Scientist: The surface to be covered is a strand, the loop after it and a neighbouring helical stretch, on a Polynucleobacter transcriptional regulator or possibly one domain of it.

The target sequence is MKLEFIGPASLLENGNVAFPALLDAKPMQCVFSFEALQDLDADGVEKDSLRLFQNHQLKLLSIAENKILAGHAVDGAVHVFSHDLVLD

The starting nanobody is QVQLQESGGGLVQPGGSLRLSCTASESILILNSMGWYRQISGKERELVARINIADGSTDYSDSVKGRFTITRDNTKNTVYLQMNSLKRGDTAVYYCNARKRVRSWMLGIWGQGTQVTVSS

Backbone model:
């Protein structure tokens, strides 16, 4: 299984962020919910979803990787929600 | 995380030359490759030139071979794209791209782009 996180991140109209990837050379979208992005902002001051994503990019992509490996992709997309940010 | 900053874009006449620069915020020696893609209006991003950081090998799209040259300066964490014999069809936004292995996967890193316009 070969996973490549291609990028760049893009802002969707609903405040979610999409990040294009390839899984075994097939297109996949990683979608990060606005609520999950807001939950990562410890100070609660950043409103730009793209900046929030960029500040936590490696963590968020690692969560997306884990969901993909667990078989949670649906219709060529994996979705990362607030509940996926469970504290270790 | 690595950030990429492009510079050197602008307006040039057909047959002219430009040199693009892309500087990484960290040593480029940690990267697998650096290179340039371009987006012609209404089209998807396409590879222009890439350099493998480990062995220095280069890859060019057929449309730019012989006219464009990618080089690097490891001490300045910078790659350059020398663009000669520019044509109107080279008009595009040029994006710096780097690829870095992170754990078990490859991560693409992108600059914000620099406009190149070839017009008389």
């Amino acid at each position: 299984m070969k996973l490549e996180f291609i990028g760049p991140a893009s802002l969707l109209e609903n405040g979610n962020v999409a990040f294009p990837a390839l899984l075994d050379a097939k297109p996949m979208q990683c979608v990060f919910s606005f609520e999950a992005l807001q939950d990562l902002d410890a100070d609660g001051v950043e409103k730009d979803s793209l900046r929030l994503f960029q500040n936590h990019q490696l963590k968020l992509l690692s969560i997306a990787e884990n969901k993909i490996l667990a078989g949670h992709a649906v219709d060529g997309a994996v979705h990362v929600f607030s509940h996926d940010l469970v504290l270790d | 995380q690595v950030q990429l900053q492009e510079s050197g874009g602008g307006l040039v006449q057909p047959g002219g030359s430009l040199r693009l620069s892309c500087t990484a915020s960290e040593s480029i020696l940690i990267l697998n490759s650096m290179g340039w893609y371009r987006q012609i209006s209404g089209k998807e991003r396409e590879l222009v030139a890439r350099i493998n950081i480990a062995d220095g090998s280069t890859d060019y799209s057929d449309s730019v071979k012989g006219r464009f040259t990618i080089t690097r300066d490891n001490t300045k964490n910078t790659v350059y794209l020398q663009m000669n014999s520019l044509k109107r069809g080279d008009t595009a936004v040029y994006y710096c791209n780097a690829r870095k292995r992170v754990r078990s996967w490859m991560l693409g890193i992108w600059g914000q782009g620099t406009q190149v316009t070839v017009s008389s």

Colleague: Every structure and binding outcome here is a computer prediction, not a measurement. Numbering is sequential along each chain, with no antibody scheme. The starting nanobody cannot be placed on the target with confidence.

Scientist: The first round is V102T/L107S, in the binder's CDR3 loop, where neither residue has a known partner. Is predicted binding up, down or flat?

Colleague: Down, and the placement stays uncertain. Both substitutions trade hydrophobic surface for a hydroxyl, which may leave less to bury.

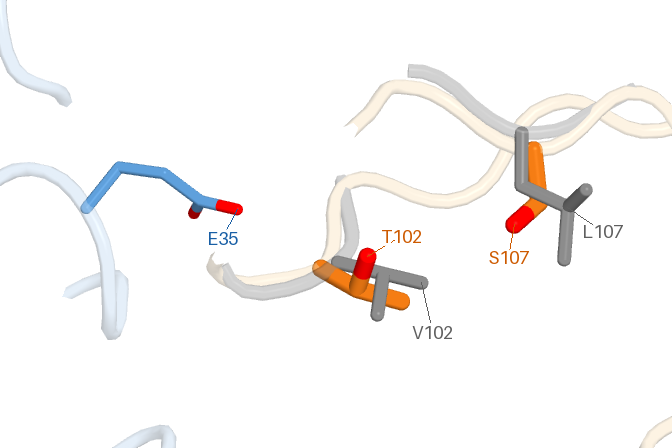
V102T/L107S near target E35, with the old binder laid onto the new pose; in close-ups, old side chains are gray, new ones orange and target residues blue. Dashes in these pictures mark polar contacts in a single prediction; the discussion ignores those that don't recur across predictions.

Scientist: Say whether R99Q/W105Y, also at CDR3 positions without defined contacts, raises predicted binding.

Colleague: It doesn't; it lowers it. The binder loses a charge and some aromatic surface, but no reliable pose shows which matters.

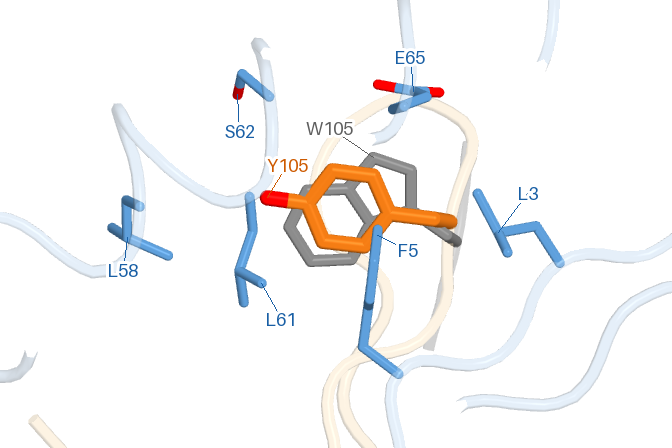
W105Y with target L3, F5, L58, L61, S62 and E65.

Scientist: Is W105V/M106Y a gain or a loss? Again the old residues have no established partners.

Colleague: Seemingly a loss, by prediction. Moving the aromatic ring one place along CDR3 yields no dependable contacts to explain it.

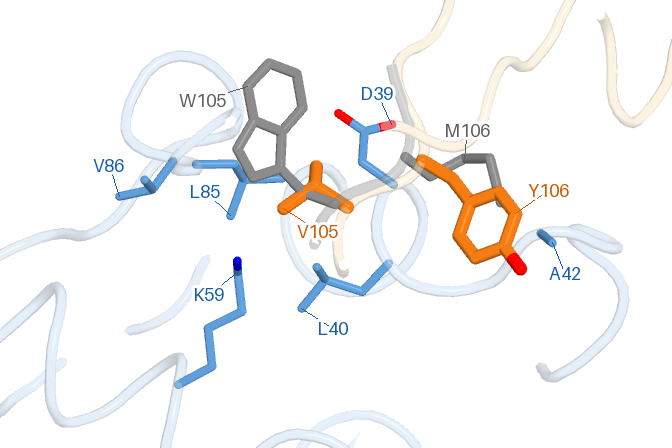
W105V/M106Y, with the old binder laid onto the new pose, near target D39, L40, A42, K59, L85 and V86.

Scientist: Does S104N/M106A, at two similarly unplaced residues, improve predicted recognition?

Colleague: No, it worsens. The pose is still unresolved, so the cause is too. The starting design remains the current lead.

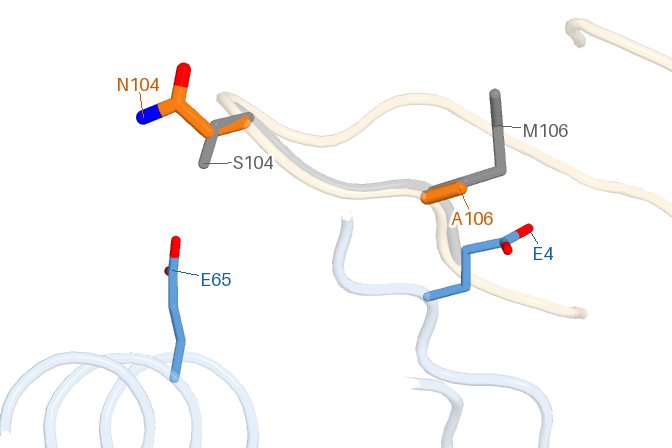
S104N/M106A with target E4 and E65.

Scientist: K100I replaces a CDR3 lysine with no known contact. Up, down or flat?

Colleague: Up in the prediction, making this the current lead. The nanobody now has a definable pose, though its I100 makes no consistent contact. Exchanging a flexible, charged side chain for a branched hydrophobic one may help organize the loop.

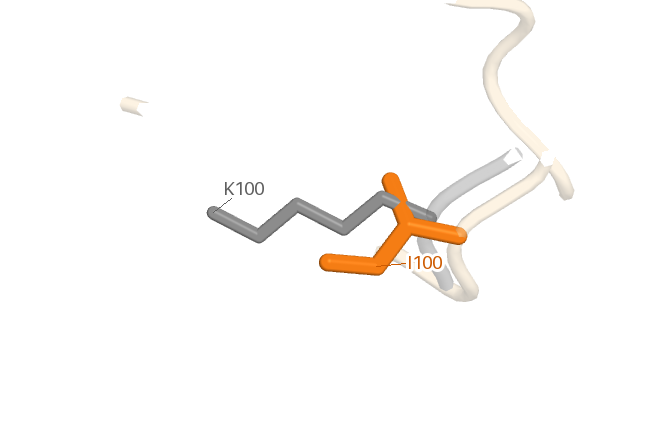
K100I, with no target residue close enough to draw.

Scientist: Binder L107 grazes target F5, F19, Q57, L58 and L61. Say whether L107A raises modelled binding.

Colleague: It doesn't; it lowers it, and the pose becomes uncertain. In this version of the loop, those light contacts may help hold the binder on a largely hydrophobic patch.

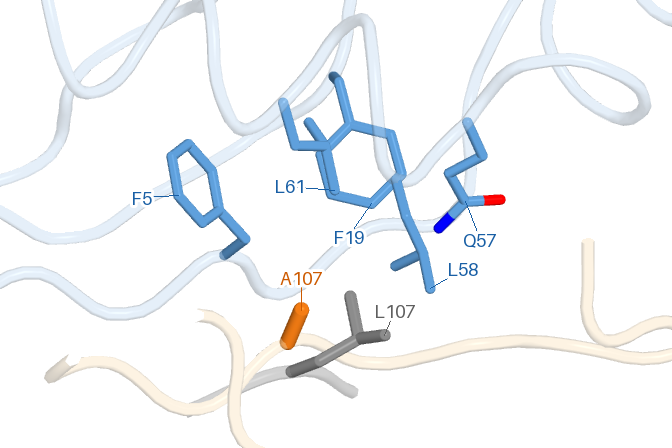
L107A with target F5, F19, Q57, L58 and L61.

Scientist: L107A/G108M changes that same leucine and a glycine whose backbone hydrogen-bonds to the backbone of target F5. Gain or loss?

Colleague: A predicted gain, and both carry forward. Binder A107 brushes target F5, L58 and L61. M108 keeps the backbone bond, rests against target I6 and adds a backbone hydrogen bond to target Q57. Binder Q1 also picks up target L58, and binder W105 target S62. Since L107A alone loses ground, G108M makes the difference, perhaps because a residue less flexible than glycine steadies the pairing with the target's strand.

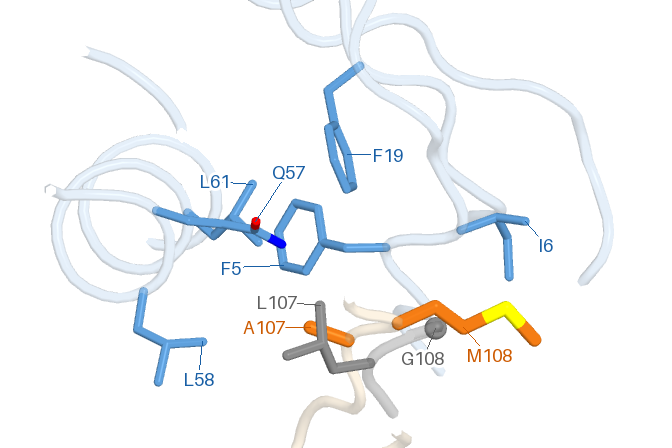
L107A/G108M with target F5, I6, F19, Q57, L58 and L61.

Scientist: Binder I109 only skims target Q57. Does I109V improve computed recognition?

Colleague: No, it worsens. Valine skims the same residue, so the contacts don't account for the decline.

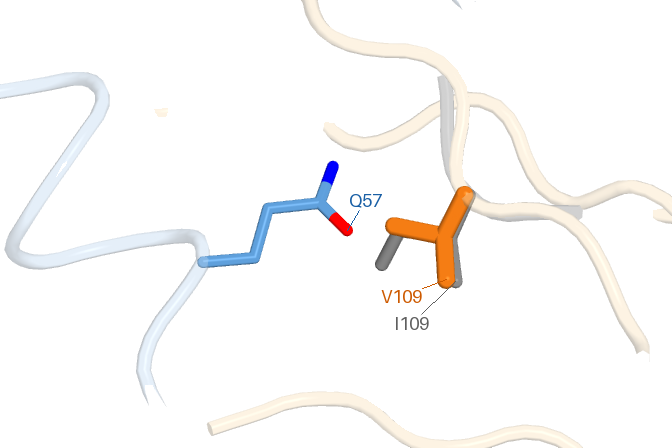
I109V with target Q57.

Scientist: Next is W105S/A107M. Binder W105 lies against target L3, F5, L58, L61, S62 and E65 and hydrogen-bonds to E65, while A107 has its light contacts. Up, down or flat?

Colleague: Predicted binding is down. Serine keeps target L3, F5 and the bond to E65, and methionine packs against target F5 and L61. The methionine may not replace the helix coverage that tryptophan gives, though either substitution could be responsible.

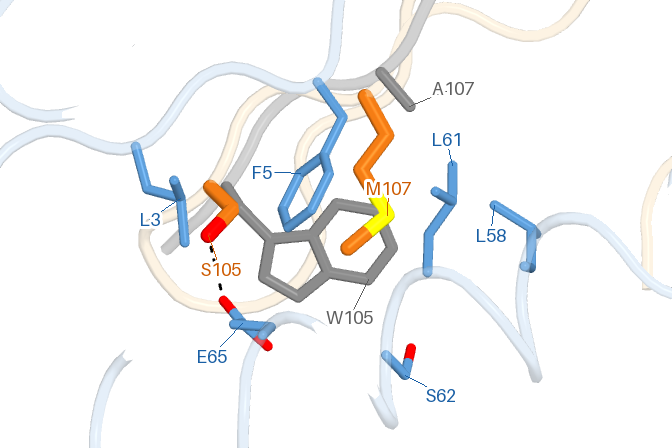
W105S/A107M with target L3, F5, L58, L61, S62 and E65.

Scientist: Say whether W105L alone, replacing that tryptophan between the target's strand and helix, raises predicted binding.

Colleague: It doesn't; it lowers it sharply, and no trustworthy pose remains. Being hydrophobic is apparently not enough here, and leucine's forked shape may fit poorly.

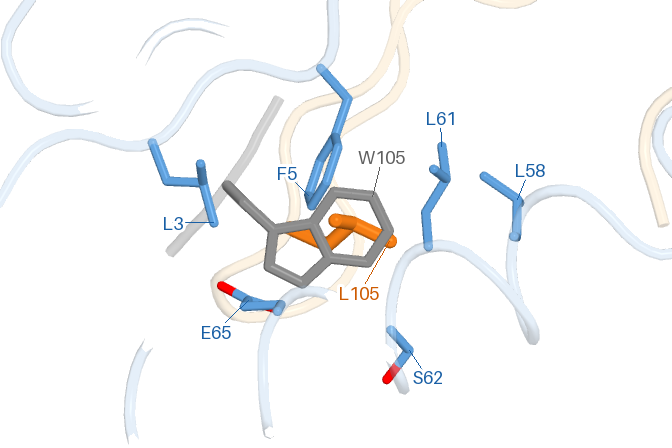
W105L with target L3, F5, L58, L61, S62 and E65.

Scientist: And M106N/A107I? Binder M106 pairs its backbone with target L3 and F5 and leans on E4, and A107 brushes target F5, L58 and L61. Gain or loss?

Colleague: A large predicted loss, with no settled pose. Asparagine tends to favor strands less than methionine does, and isoleucine could crowd the interface. This round cannot separate the two.

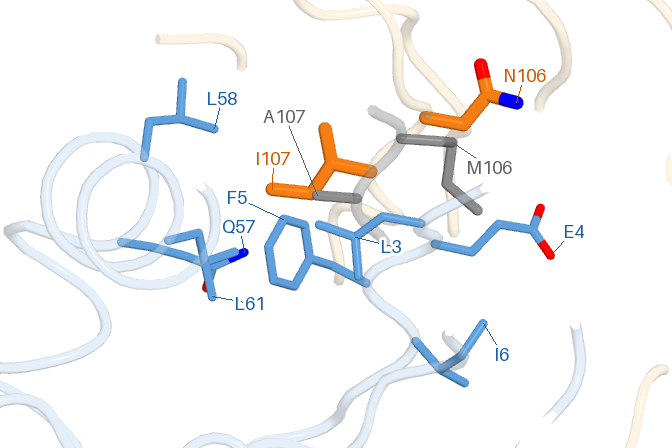
M106N/A107I with target L3, E4, F5, I6, Q57, L58 and L61.

Scientist: In the current lead, binder I100 sits against target L58, and M108 contacts target F5, I6 and Q57. Does I100N/M108E improve modelled recognition?

Colleague: No, it worsens greatly, and the placement becomes unreliable. A plausible cause is the cost of stripping water from an amide and a carboxylate beside hydrophobic target residues.

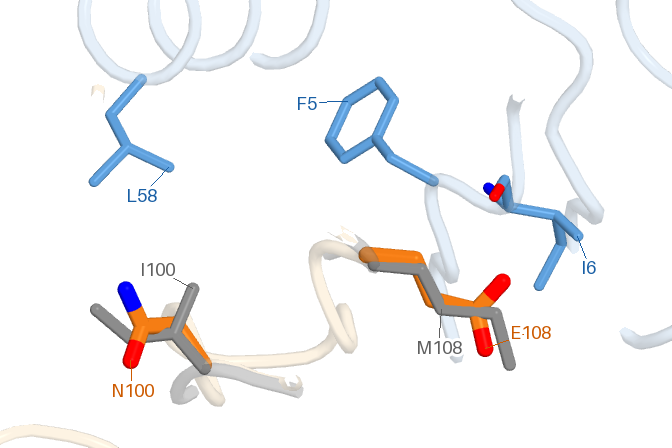
I100N/M108E, laid onto the earlier design's pose, with target F5, I6 and L58.

Scientist: M106K/I109L alters the methionine paired with the target's strand and the isoleucine skimming target Q57. Up, down or flat?

Colleague: Far down, as computed, with no dependable pose. Lysine might seem suited to target E4 nearby, but any attraction is evidently insufficient. Either substitution could disturb the loop's extended shape.

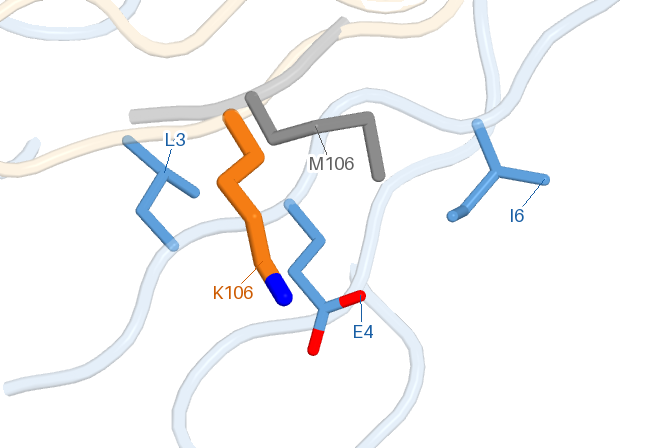
M106K with target L3, E4 and I6.

Scientist: Say whether W105F/M108S raises predicted binding. The tryptophan spans the target's strand and helix, and the methionine contacts target F5, I6 and Q57.

Colleague: It doesn't; binding is about flat, so the current lead stays. Phenylalanine keeps most of the packing but loses target L58 and the hydrogen bond to E65. Serine retains all of methionine's contacts, suggesting that position 108 works largely through its backbone. Binder V102 now reaches target L58, and binder Q1 bonds to the backbone of target Q54, which may offset the losses.

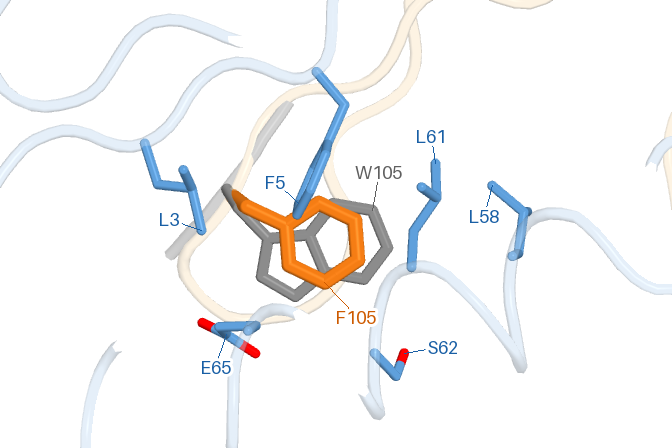
W105F with target L3, F5, L58, L61, S62 and E65.

Scientist: Binder I100 rests on target L58, and binder S104 hydrogen-bonds to target E65. Is I100L/S104I a gain or a loss?

Colleague: A heavy loss in the prediction, leaving the pose undefined. Isoleucine has no hydroxyl to offer target E65, a likely cost, although the change of branching at binder position 100 may also matter.

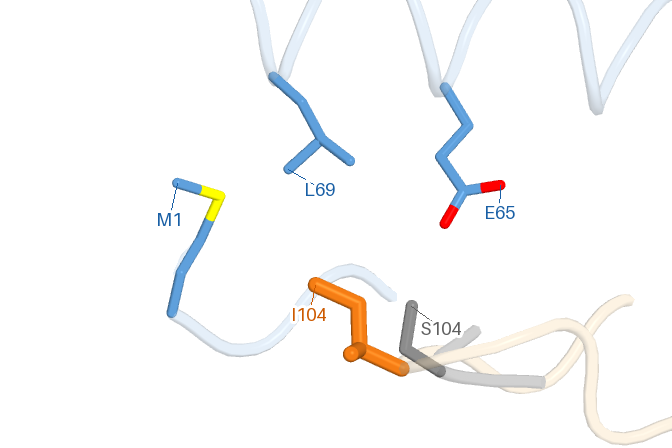
S104I with target M1, E65 and L69.

Scientist: L29F/W105A changes a CDR1 leucine with no consistent target contact, along with the tryptophan spanning strand and helix. Does predicted recognition improve?

Colleague: Yes, greatly, and this becomes the current lead. Binder A105 packs against target L3 and F5, and its backbone bonds to target E65. Binder V102 now lies against target F5, L61 and S62, while binder M106 loses its backbone bond to target L3. Removing the ring may let valine settle into the vacated space. Yet serine at 105, paired with A107M, brings no such benefit, so small size is no guarantee. Binder F29 stays off the target but could help indirectly, so neither substitution gets sole credit.

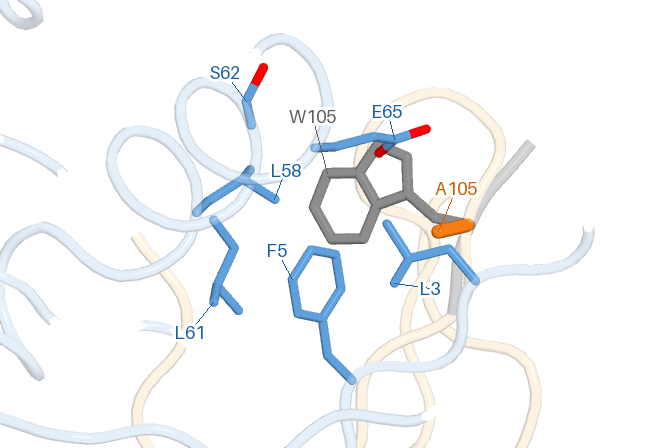
W105A with target L3, F5, L58, L61, S62 and E65.

Scientist: Now M34V/R103I. Binder M34, in CDR1, has no lasting target contact. R103 packs against target S62, E65 and N66, hydrogen-bonds to S62 and N66, bonds through its backbone to E65 and forms a salt bridge with target D88. Up, down or flat?

Colleague: Up, by prediction, and both join the current lead. Isoleucine keeps the packing on target S62 and E65 and the backbone bond, giving up the rest. Exposed polar bonds compete with water and may be worth little, while isoleucine is less flexible. Binder V34 makes no steady contact, and its share is unknown.

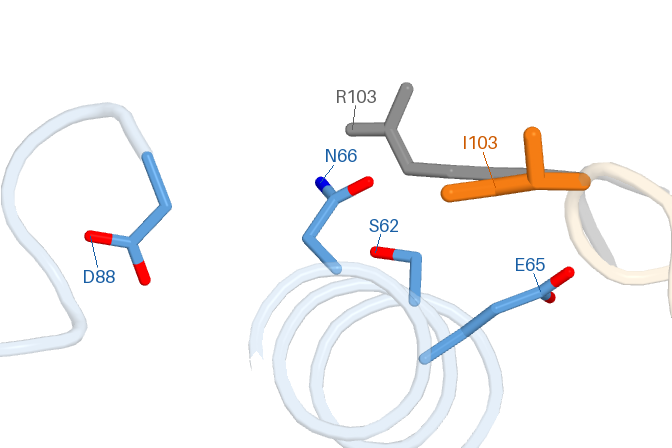
R103I with target S62, E65, N66 and D88.

Scientist: Binder V102 nestles against target F5, L61 and S62, and S104 bonds to target E65 through both backbone and side chain. Say whether V102Y/S104R raises expected binding.

Colleague: It doesn't; it lowers it steeply, and the pose is no longer reliable. Tyrosine may be too big for valine's niche, and arginine, though opposite in charge to target E65, may not reproduce serine's short-range bonds.

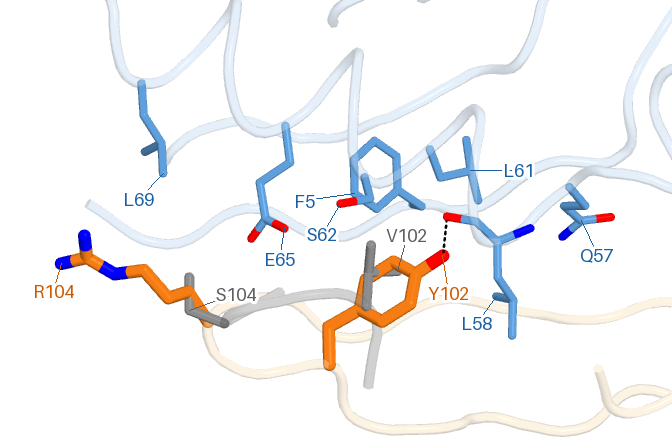
V102Y/S104R with target F5, Q57, L58, L61, S62, E65 and L69.

Scientist: I103R/M108G restores two starting residues. Binder I103 contacts target S62 and E65, and M108 pairs with target F5 and packs against I6. Gain or loss?

Colleague: Seemingly a loss, as modelled. Arginine regains its bonds to target S62 and N66, though not the bridge to D88, and binder R99 gains a salt bridge with target E4. Glycine keeps the backbone pairing but loses target I6. The extra polar bonds apparently fail to make up for lost packing or a looser loop.

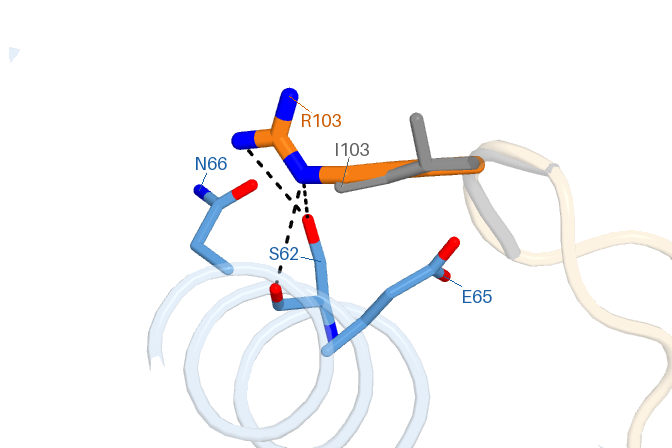
I103R with target S62, E65 and N66.

Scientist: Which design comes out best overall?

Colleague: The one carrying L29F/M34V/K100I/R103I/W105A/L107A/G108M. It is predicted to bind far better than the start, with a confidently placed interface.

Its sequence is QVQLQESGGGLVQPGGSLRLSCTASESIFILNSVGWYRQISGKERELVARINIADGSTDYSDSVKGRFTITRDNTKNTVYLQMNSLKRGDTAVYYCNARIRVISAMAMIWGQGTQVTVSS

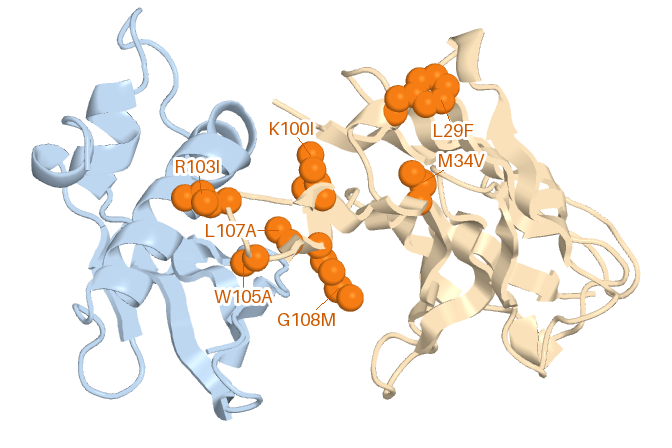
The whole final complex, with the target pale blue, the binder pale orange and side chains that differ from the start as orange spheres.

Scientist: What does this target want from a binder?

Colleague: The predictions favor a CDR3 that pairs with the target's strand and packs against its helices. Binder M106 and M108 make backbone bonds with target F5, and M108 also covers target I6. Serine appears tolerable at 108, while glycine looks less suitable.

Compact hydrophobic side chains fill in the rest: binder I100 on target L58, V102 on F5, L61 and S62, I103 on S62 and E65, A105 on L3 and F5, A107 on F5, and I109 on Q57. Target E65 is best met by the hydroxyl of binder S104 and the backbone of positions 103 to 105. From the framework, the binder's first three residues engage target Q54 through L58, binder W110 meets target I6, G7 and P8, and binder R45 rests on P8.

The predictions argue against leucine at binder position 105 and valine at 109. With less certainty, because those substitutions come in pairs, they also disfavor bulk at 102 and 104, asparagine at 100, asparagine or lysine at 106, and glutamate at 108. Close fit and backbone pairing appear to count for more than added charge.